The target is a DksA/TraR C4-type zinc finger domain-containing protein from Burkholderiales. The binding site is a largely helical surface where a hydrophobic strip runs between charged residues, many of them arginines, with loops alongside.

Target sequence: MRSLLRHRLDDLERRLLDMSQTIDVLLRESAGDSASGWTARDSVPRSRTVETALSEVRTALARFEDGSYGLCGTCGAPIEPERLASRPQVLRCRFCEQQG

Starting binder, a 66-residue minibinder: MGIIEILKELLKAVDDEDNRIIIEEAIEFAEELEKSPAYSPEQKKSILRRLFPYLLPQLAERAARQ

Backbone model:
């Protein structure tokens, strides 16, 4: 089970990174930012939702490397197995996620 | 039929959890883009139409490995 989740996270990272890079190109081409000067003023749009998703996956992968994957980042309790099976990138148990 | 509605219909048909995650993120981006004041409606349409063909090969490749 854990090796399957690691494999899914590796695939998700690759796919989200590719999507983020594709989005960045599409947004820059549509904004015409190369002609408008550098400082259109660091206002080049980018997708925060995709970058946040990528960051979450990368954090989960780092937890595989340090041996803490599957533990809630806030309280240290095991994350519910069904949450990990559905979304392997989740970083907190249901209780801590409710607390904010 | 708009691109966001196409993506939502695709989400209903996909049975792989990871493909669903990718499609959901694409929908979230599309909704974020629609709210953006930085682009005209025609620019938003162009961006989404170019993103959509990128997603289909990834989904098909993944399904073939299942």
């Amino acid at each position: 089970m854990r090796s399957l989740l690691r494999h899914r996270l590796d695939d998700l990272e690759r796919r989200l990174l590719d999507m983020s890079q594709t989005i960045d190109v599409l947004l820059r081409e549509s904004a015409g930012d190369s002609a408008s000067g550098w400082t259109a003023r660091d206002s080049v749009p980018r997708s925060r939702t995709v970058e946040t998703a990528l960051s979450e996956v990368r954090t989960a992968l780092a937890r595989f490397e340090d041996g803490s994957y599957g533990l809630c980042g806030t309280c240290g309790a095991p994350i519910e197995p069904e949450r990990l099976a559905s979304r392997p990138q989740v970083l907190r148990c249901r209780f801590c996620e409710q607390q904010g | 039929m708009g691109i966001i509605e196409i993506l939502k219909e695709l989400l209903k048909a996909v049975d792989d959890e990871d493909n669903r995650i990718i499609i959901e993120e694409a929908i979230e981006f599309a909704e974020e883009l629609e709210k953006s004041p930085a682009y005209s409606p025609e620019q938003k349409k162009s961006i989404l139409r170019r993103l959509f063909p990128y997603l289909l090969p990834q989904l098909a490749e993944r399904a073939a490995r299942q």

The binder meets the target through its second and third helices and the loop between them. All structures and binding effects here are computed predictions, not lab measurements. Each mutant is compared with the parent sequence, meaning the best design up to that point.

## F29D

The binder's Phe29, in helix 2, rests against target Ile23, Leu27 and Ser47. F29D may render the binder far less potent than the parent sequence, according to the prediction, and is dropped. The mutant has no reliable docked position. Probably the ring anchors this greasy patch, where a short carboxylate would lose its water and find no compensating charge.

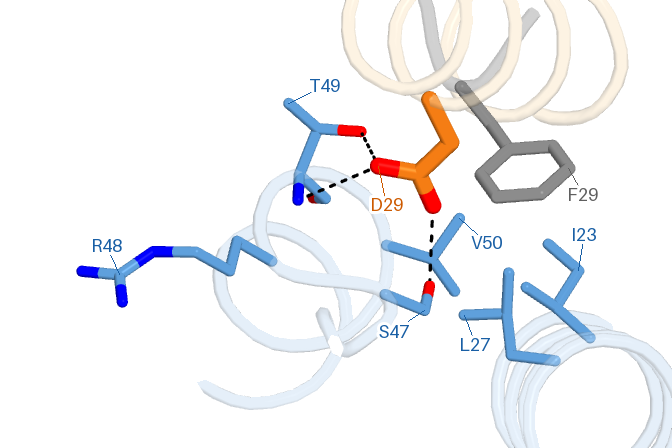
F29D near target Ile23, Leu27 and Ser47, with the old side chain gray, the new one orange and target residues blue. These views use one predicted model apiece and draw its polar contacts as dashes; a bond that most other predictions lack is treated as absent in the text.

## Q58E

The binder's Gln58, in helix 3, only grazes target Arg15 and Asp18. The Q58E mutant is predicted to bind about as tightly as the parent sequence, so Gln stays. Glu58 forms no lasting contact. Any attraction to the arginine may be offset by the neighboring aspartate.

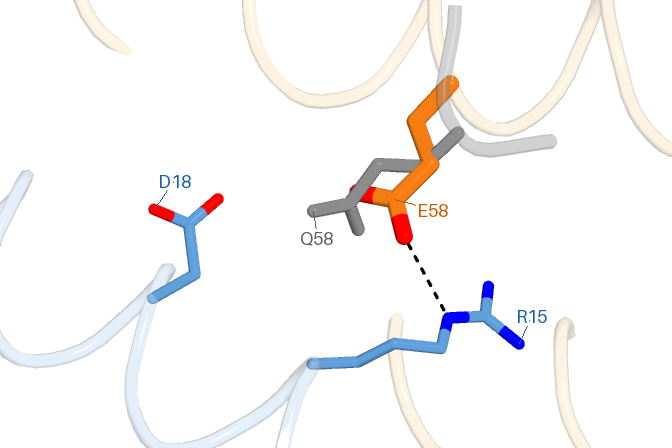
Q58E beside target Arg15 and Asp18.

## I21T

Ile21, in the binder's helix 2, leans on target Leu12 and Arg87. I21T is computed to be binding-neutral and is not kept. Thr21 still touches Leu12 and now hydrogen-bonds to Arg87, while binder Glu17 picks up target Ser86 and binder Tyr39 picks up target Val44. The polar contact plausibly makes up for the smaller hydrophobic surface.

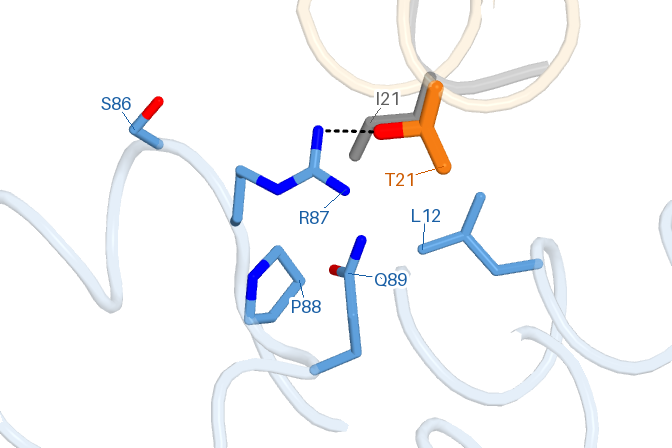
I21T with target Leu12, Ser86 and Arg87.

## E25Q

The binder's Glu25, in helix 2, lies against target Leu16 and Ala53. Predicted affinity for E25Q is essentially unaltered, and the parent sequence stands. Gln25 keeps both contacts and adds target Met19. This position seems to contribute through the length of its side chain more than its charge.

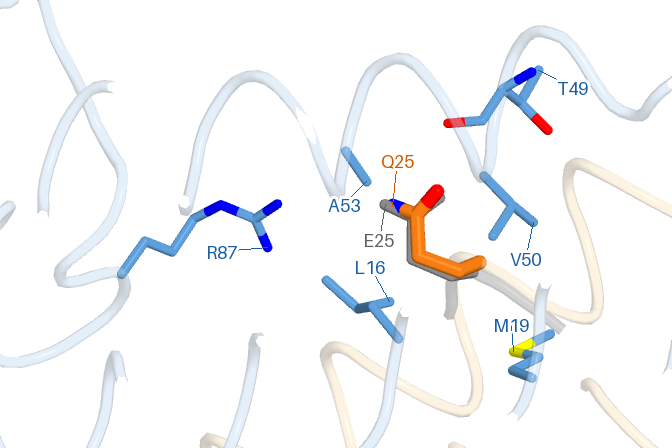
E25Q among target Leu16, Met19 and Ala53.

## E32Q and L59V

Binder Glu32, in helix 2, hydrogen-bonds to target Ser47, Thr49 and the backbone of Arg48, while binder Leu59, in helix 3, just brushes target Arg15. The double mutant probably binds about equally, going by the model, and is set aside. Neither new residue holds a steady contact, and binder Phe29 loses target Ser47. The Glu32 hydrogen bonds look dispensable, perhaps because water can replace them.

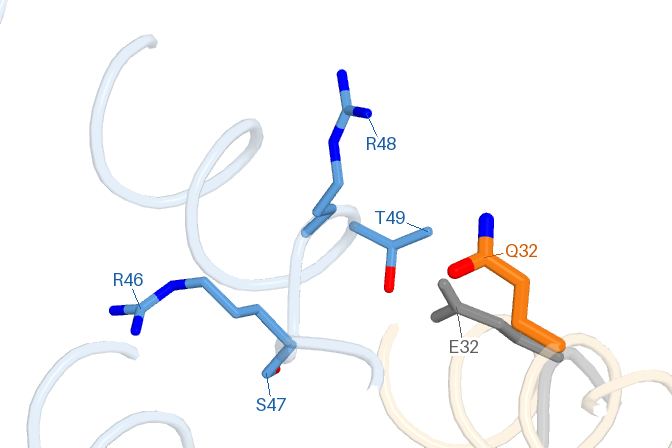
E32Q beside target Ser47, Arg48 and Thr49.

## I22L

The binder's Ile22, in helix 2, sits against target Leu12, Arg15 and Leu16. If we introduce I22L, we see steady predicted binding, so Ile stays. Leu22 retains only Arg15. The contacts don't explain why that costs so little, though the side chain is still hydrophobic and the same size.

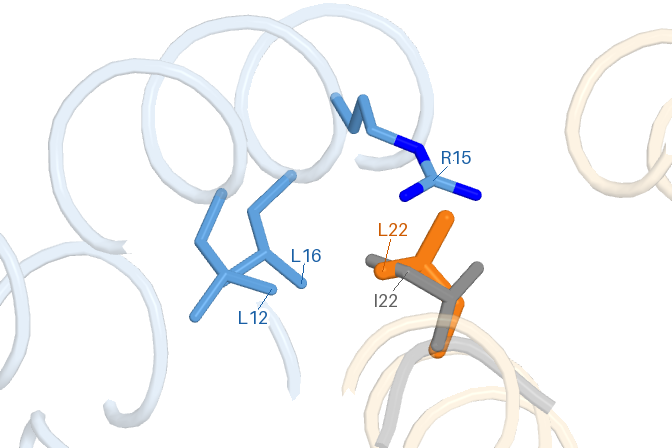
I22L with target Leu12, Arg15 and Leu16.

## Y54W

Tyr54, in the binder's helix 3, touches target Thr22. Y54W may make the binder more potent, by the prediction, and this mutant becomes the parent sequence.

Trp54 spreads over target Asp18, Met19 and Thr22 and hydrogen-bonds to that aspartate. Binder Glu25 also reaches target Met19 and binder Gln58 hydrogen-bonds to target Arg15, although binder Leu51 loses target Ile23. The indole likely suits this mixed surface because it combines a broad nonpolar face with an NH donor.

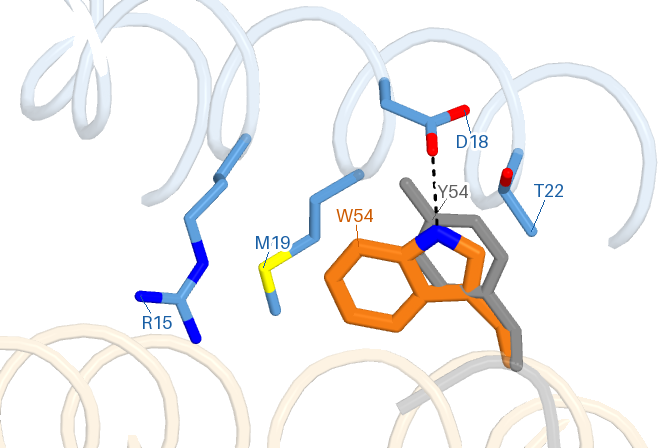
Y54W with target Asp18, Met19 and Thr22.

## E28D

The binder's Glu28, in helix 2, rests on target Thr49. The E28D mutant is expected to bind about as tightly as the parent sequence and is not adopted. Asp28 still reaches Thr49, so the extra methylene appears unnecessary. Binder Tyr39 loses its contact with target Ala31.

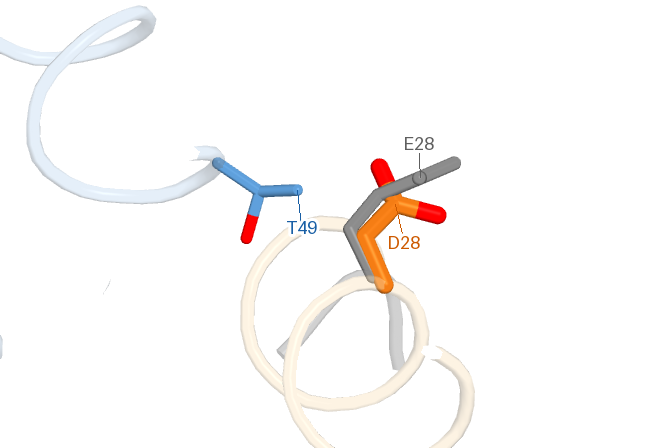
E28D next to target Thr49.

## E17P and R62H

Binder Glu17, early in helix 2, skims target Arg8 and Ser86. Binder Arg62, in helix 3, forms a salt bridge with target Asp11, but also lies against target Arg15 and near target Arg8, both positive like itself. Together, E17P and R62H are a large predicted gain for binding, and both enter the parent sequence.

Pro17 only grazes target Arg8, Ala85 and Ser86. His62 hydrogen-bonds to target Asp11 and Arg15 and still packs against the latter, while binder Arg65 now sits near the like-charged target Arg14. A mostly neutral histidine may relieve repulsion while preserving polar contacts, and proline may steady the start of the helix. Neither mutation is tested alone, so the credit can't be divided.

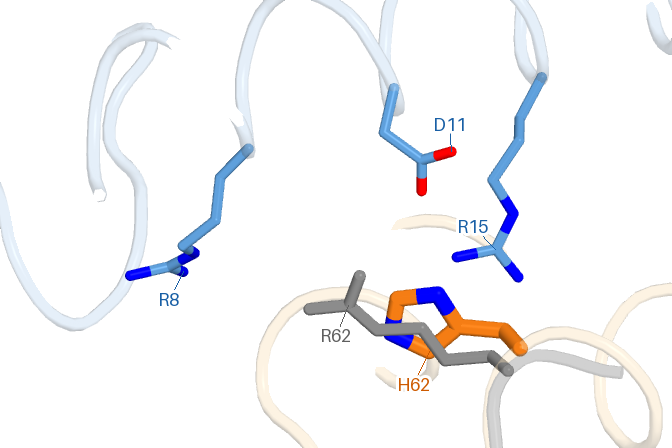
R62H among target Arg8, Asp11 and Arg15.

## E28D with Pro17 and His62 present

In the updated parent sequence, binder Glu28 still rests on target Thr49. Computed affinity for E28D is again about unaltered, and Glu stays. Asp28 keeps the contact, suggesting that either length works in both backgrounds.

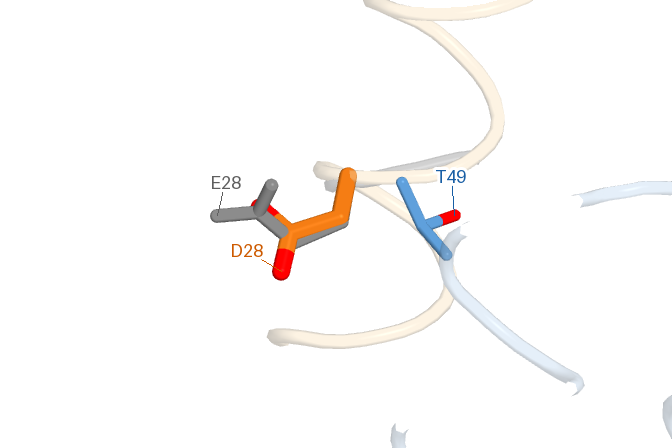
E28D beside target Thr49.

## E28L

E28L replaces the same binder glutamate, on target Thr49, with a hydrophobic residue. This mutant is modelled as binding about equally and is not kept. Leu28 touches Thr49 too. With Glu, Asp and Leu all comparable, neither charge nor greasiness seems to matter much here.

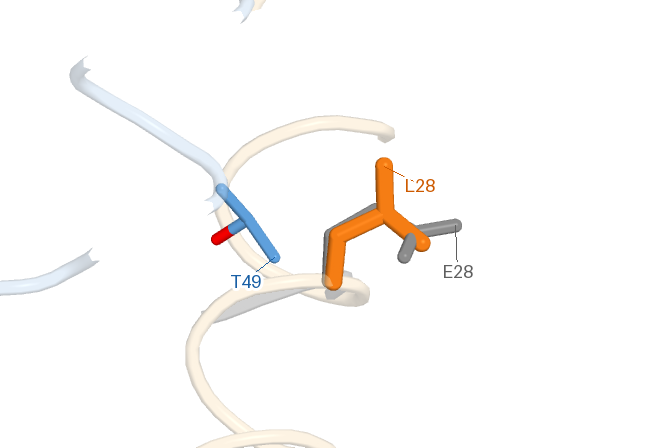
E28L next to target Thr49.

## A26D

The binder's Ala26, in helix 2, makes only glancing contact with target Met19. If we introduce A26D, the prediction is much looser binding, so it is discarded. No dependable pose emerges. Probably the alanine occupies a tight, nonpolar space that cannot accommodate a charge, so a residue with little contact can still be hard to replace.

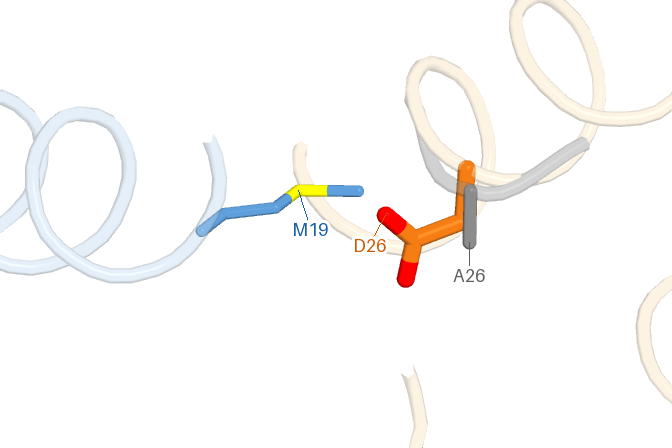
A26D near target Met19, with the mutant overlaid on the earlier design's pose.

## N19D

Asn19, in the binder's helix 2, hydrogen-bonds to target Arg15. N19D may leave the binder far less potent than the parent sequence, the model says, and Asn is retained. Asp19 does form a salt bridge with Arg15, so the contacts don't explain the loss. One possibility is that desolvating the carboxylate costs more than the ion pair returns.

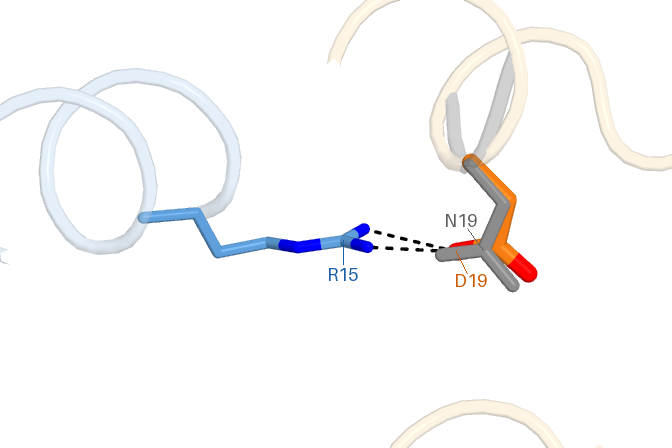
N19D beside target Arg15.

## A26V and L59W

Binder Ala26 is barely in reach of target Met19, as is binder Leu59 of target Arg15. The mutant carrying A26V and L59W is predicted to bind less tightly than the parent sequence, and neither mutation is kept.

Val26 packs against Met19, while Trp59 finds no stable partner. Binder Ile22 and Leu51 regain target Leu12 and Ile23, respectively, but binder Gln58 loses its packing on target Arg15, and binder His62 loses both packing and hydrogen bond there. Extra bulk may shift helix 3, though either mutation could be responsible.

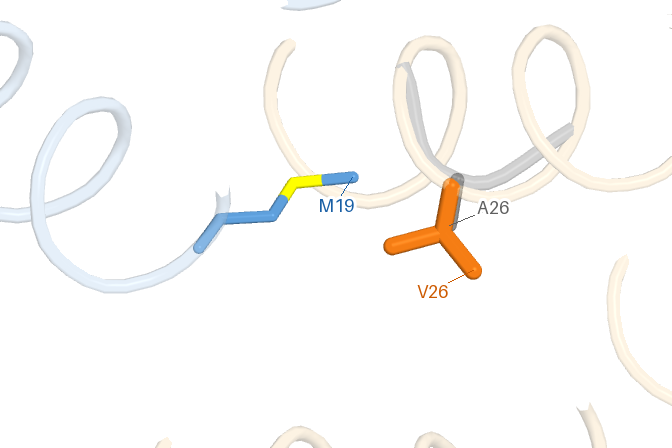
A26V next to target Met19.

## E32S

The binder's Glu32 packs and hydrogen-bonds along target Ser47, Arg48 and Thr49. E32S comes out binding-neutral in the prediction, and the parent sequence is unchanged. Ser32 scarcely reaches Thr49, and binder Glu28 loses that residue too. As with the earlier Gln32, this suggests the polar network adds little net binding.

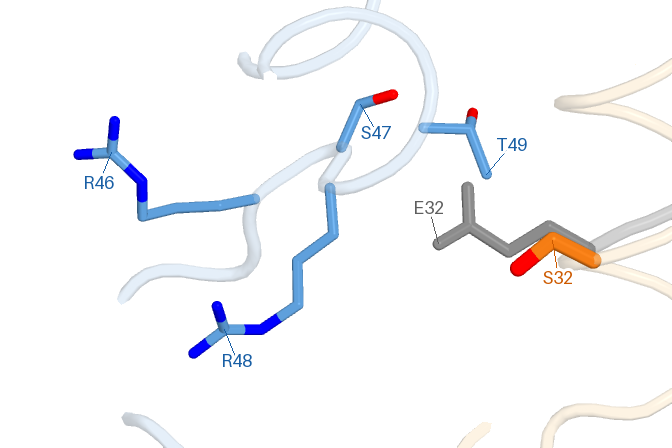
E32S with target Ser47, Arg48 and Thr49.

## L59Q

The binder's Leu59 has just a marginal contact with target Arg15. Predicted affinity for L59Q is severely compromised, so Leu stays.

Gln59 makes no steady target contact. Binder Trp54 loses its hydrogen bond and packing with target Asp18, and binder Glu25 loses target Met19, despite new packing by binder Pro17, Ile22 and Ile47. The effect looks indirect: Leu59 may support the binder's own helix packing. That would fit Val being tolerated and bulky Trp appearing in a mutant predicted to be weaker, although both came with second mutations.

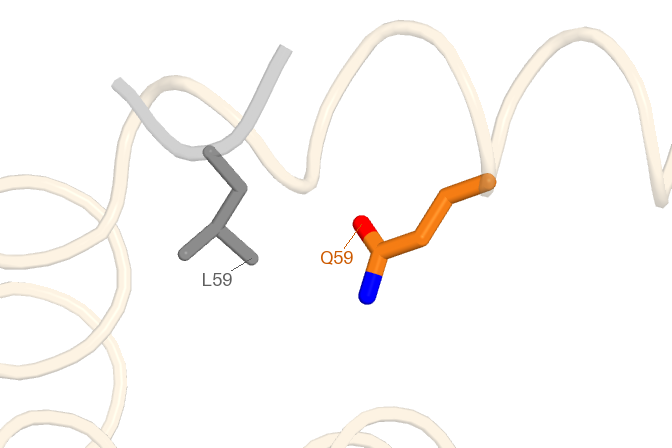
L59Q with the old binder overlaid on the new pose, and no target residue close enough to be drawn.

## E24Q

Glu24, in the binder's helix 2, forms a salt bridge with target Arg87. The E24Q mutant probably binds about as well, by the calculation, and is not carried forward. Gln24 has no persistent contact. The ion pair is presumably exposed enough to water to be worth little.

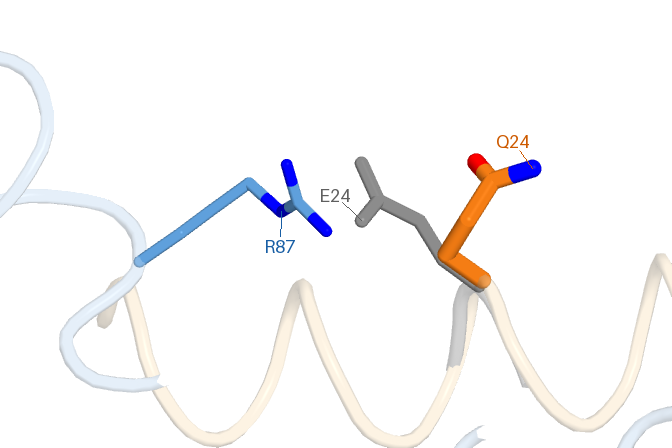
E24Q near target Arg87.

## W54Q

The binder's Trp54 covers target Asp18, Met19 and Thr22 and hydrogen-bonds to the aspartate. With W54Q we see looser predicted binding, and Trp is kept. Gln54 touches only Thr22. Binder Ile22, Leu51 and Leu55 gain contacts with target Leu12, Ile23 and Met19, respectively, apparently without compensating. Since both Tyr and Gln trail Trp, the indole's reach and hydrogen bond are the likely advantage.

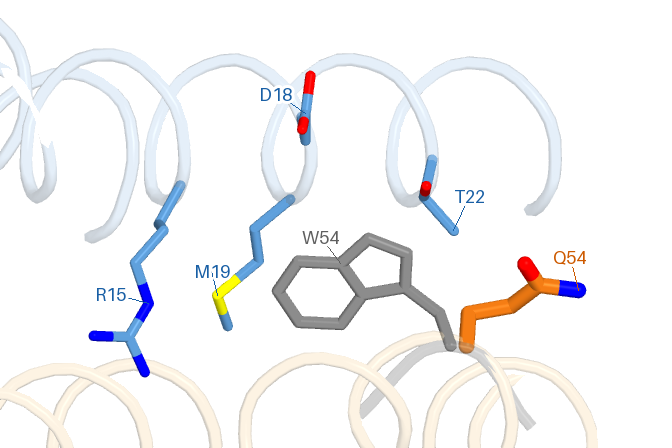
W54Q with target Asp18, Met19 and Thr22.

## D18E and Q43E

Binder Asp18, in helix 2, packs against target Arg8 and Leu12 and forms a salt bridge with that arginine. Binder Gln43, in helix 3, hydrogen-bonds to the backbone of target Ser30. D18E with Q43E may render the binder less potent, as modelled, and the pair is dropped.

Glu18 preserves the old contacts, but Glu43 only brushes Ser30, and binder Gln58 stops packing on target Arg15. Glutamate lacks the amide's hydrogen-bond donor, which could explain the loss, but the longer side chain at binder position 18 may contribute as well.

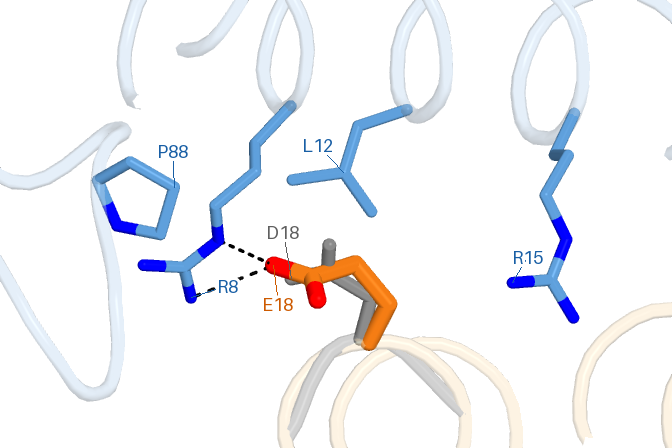
D18E with target Arg8, Leu12 and Arg15.

## What this target wants

The best design carries E17P, Y54W and R62H. It is predicted to bind far better than the starting binder, with a confidently modelled interface.

Final sequence: MGIIEILKELLKAVDDPDNRIIIEEAIEFAEELEKSPAYSPEQKKSILRRLFPWLLPQLAEHAARQ

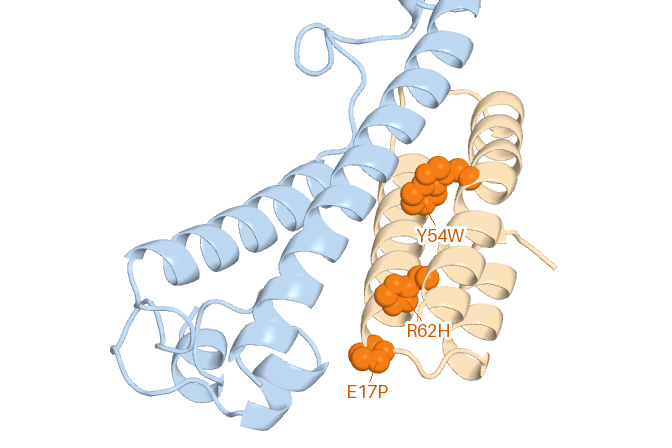
The whole final complex, with the target pale blue, the binder pale orange and the side chains changed by E17P, Y54W and R62H as orange spheres.

The predictions favor hydrophobic cover along the target's helical strip: binder Phe29 on target Ile23 and Leu27, and binder Trp54 across target Asp18, Met19 and Thr22. Binder Tyr39, Ile47 and Leu51 extend that cover around target Leu26 and Leu27, though none is mutated here. The predictions also favor keeping the small Ala26 and the aliphatic Leu59 in the binder, despite their minimal target contact.

Around target Arg15, they favor neutral hydrogen-bonding partners, namely binder Asn19 and His62, the latter supported only together with Pro17. Binder Gln58 joins them, though Glu is comparable in the starting background. Binder Asp18 and Gln43 are best left alone, since changing both lowers predicted binding.

Binder positions 21, 22, 24, 25, 28 and 32 tolerate the substitutions tried, without a predicted benefit. What the predictions argue against is Asp at binder positions 19, 26 or 29, Gln at 54 or 59, and assuming that a new salt bridge to this arginine-rich target will help.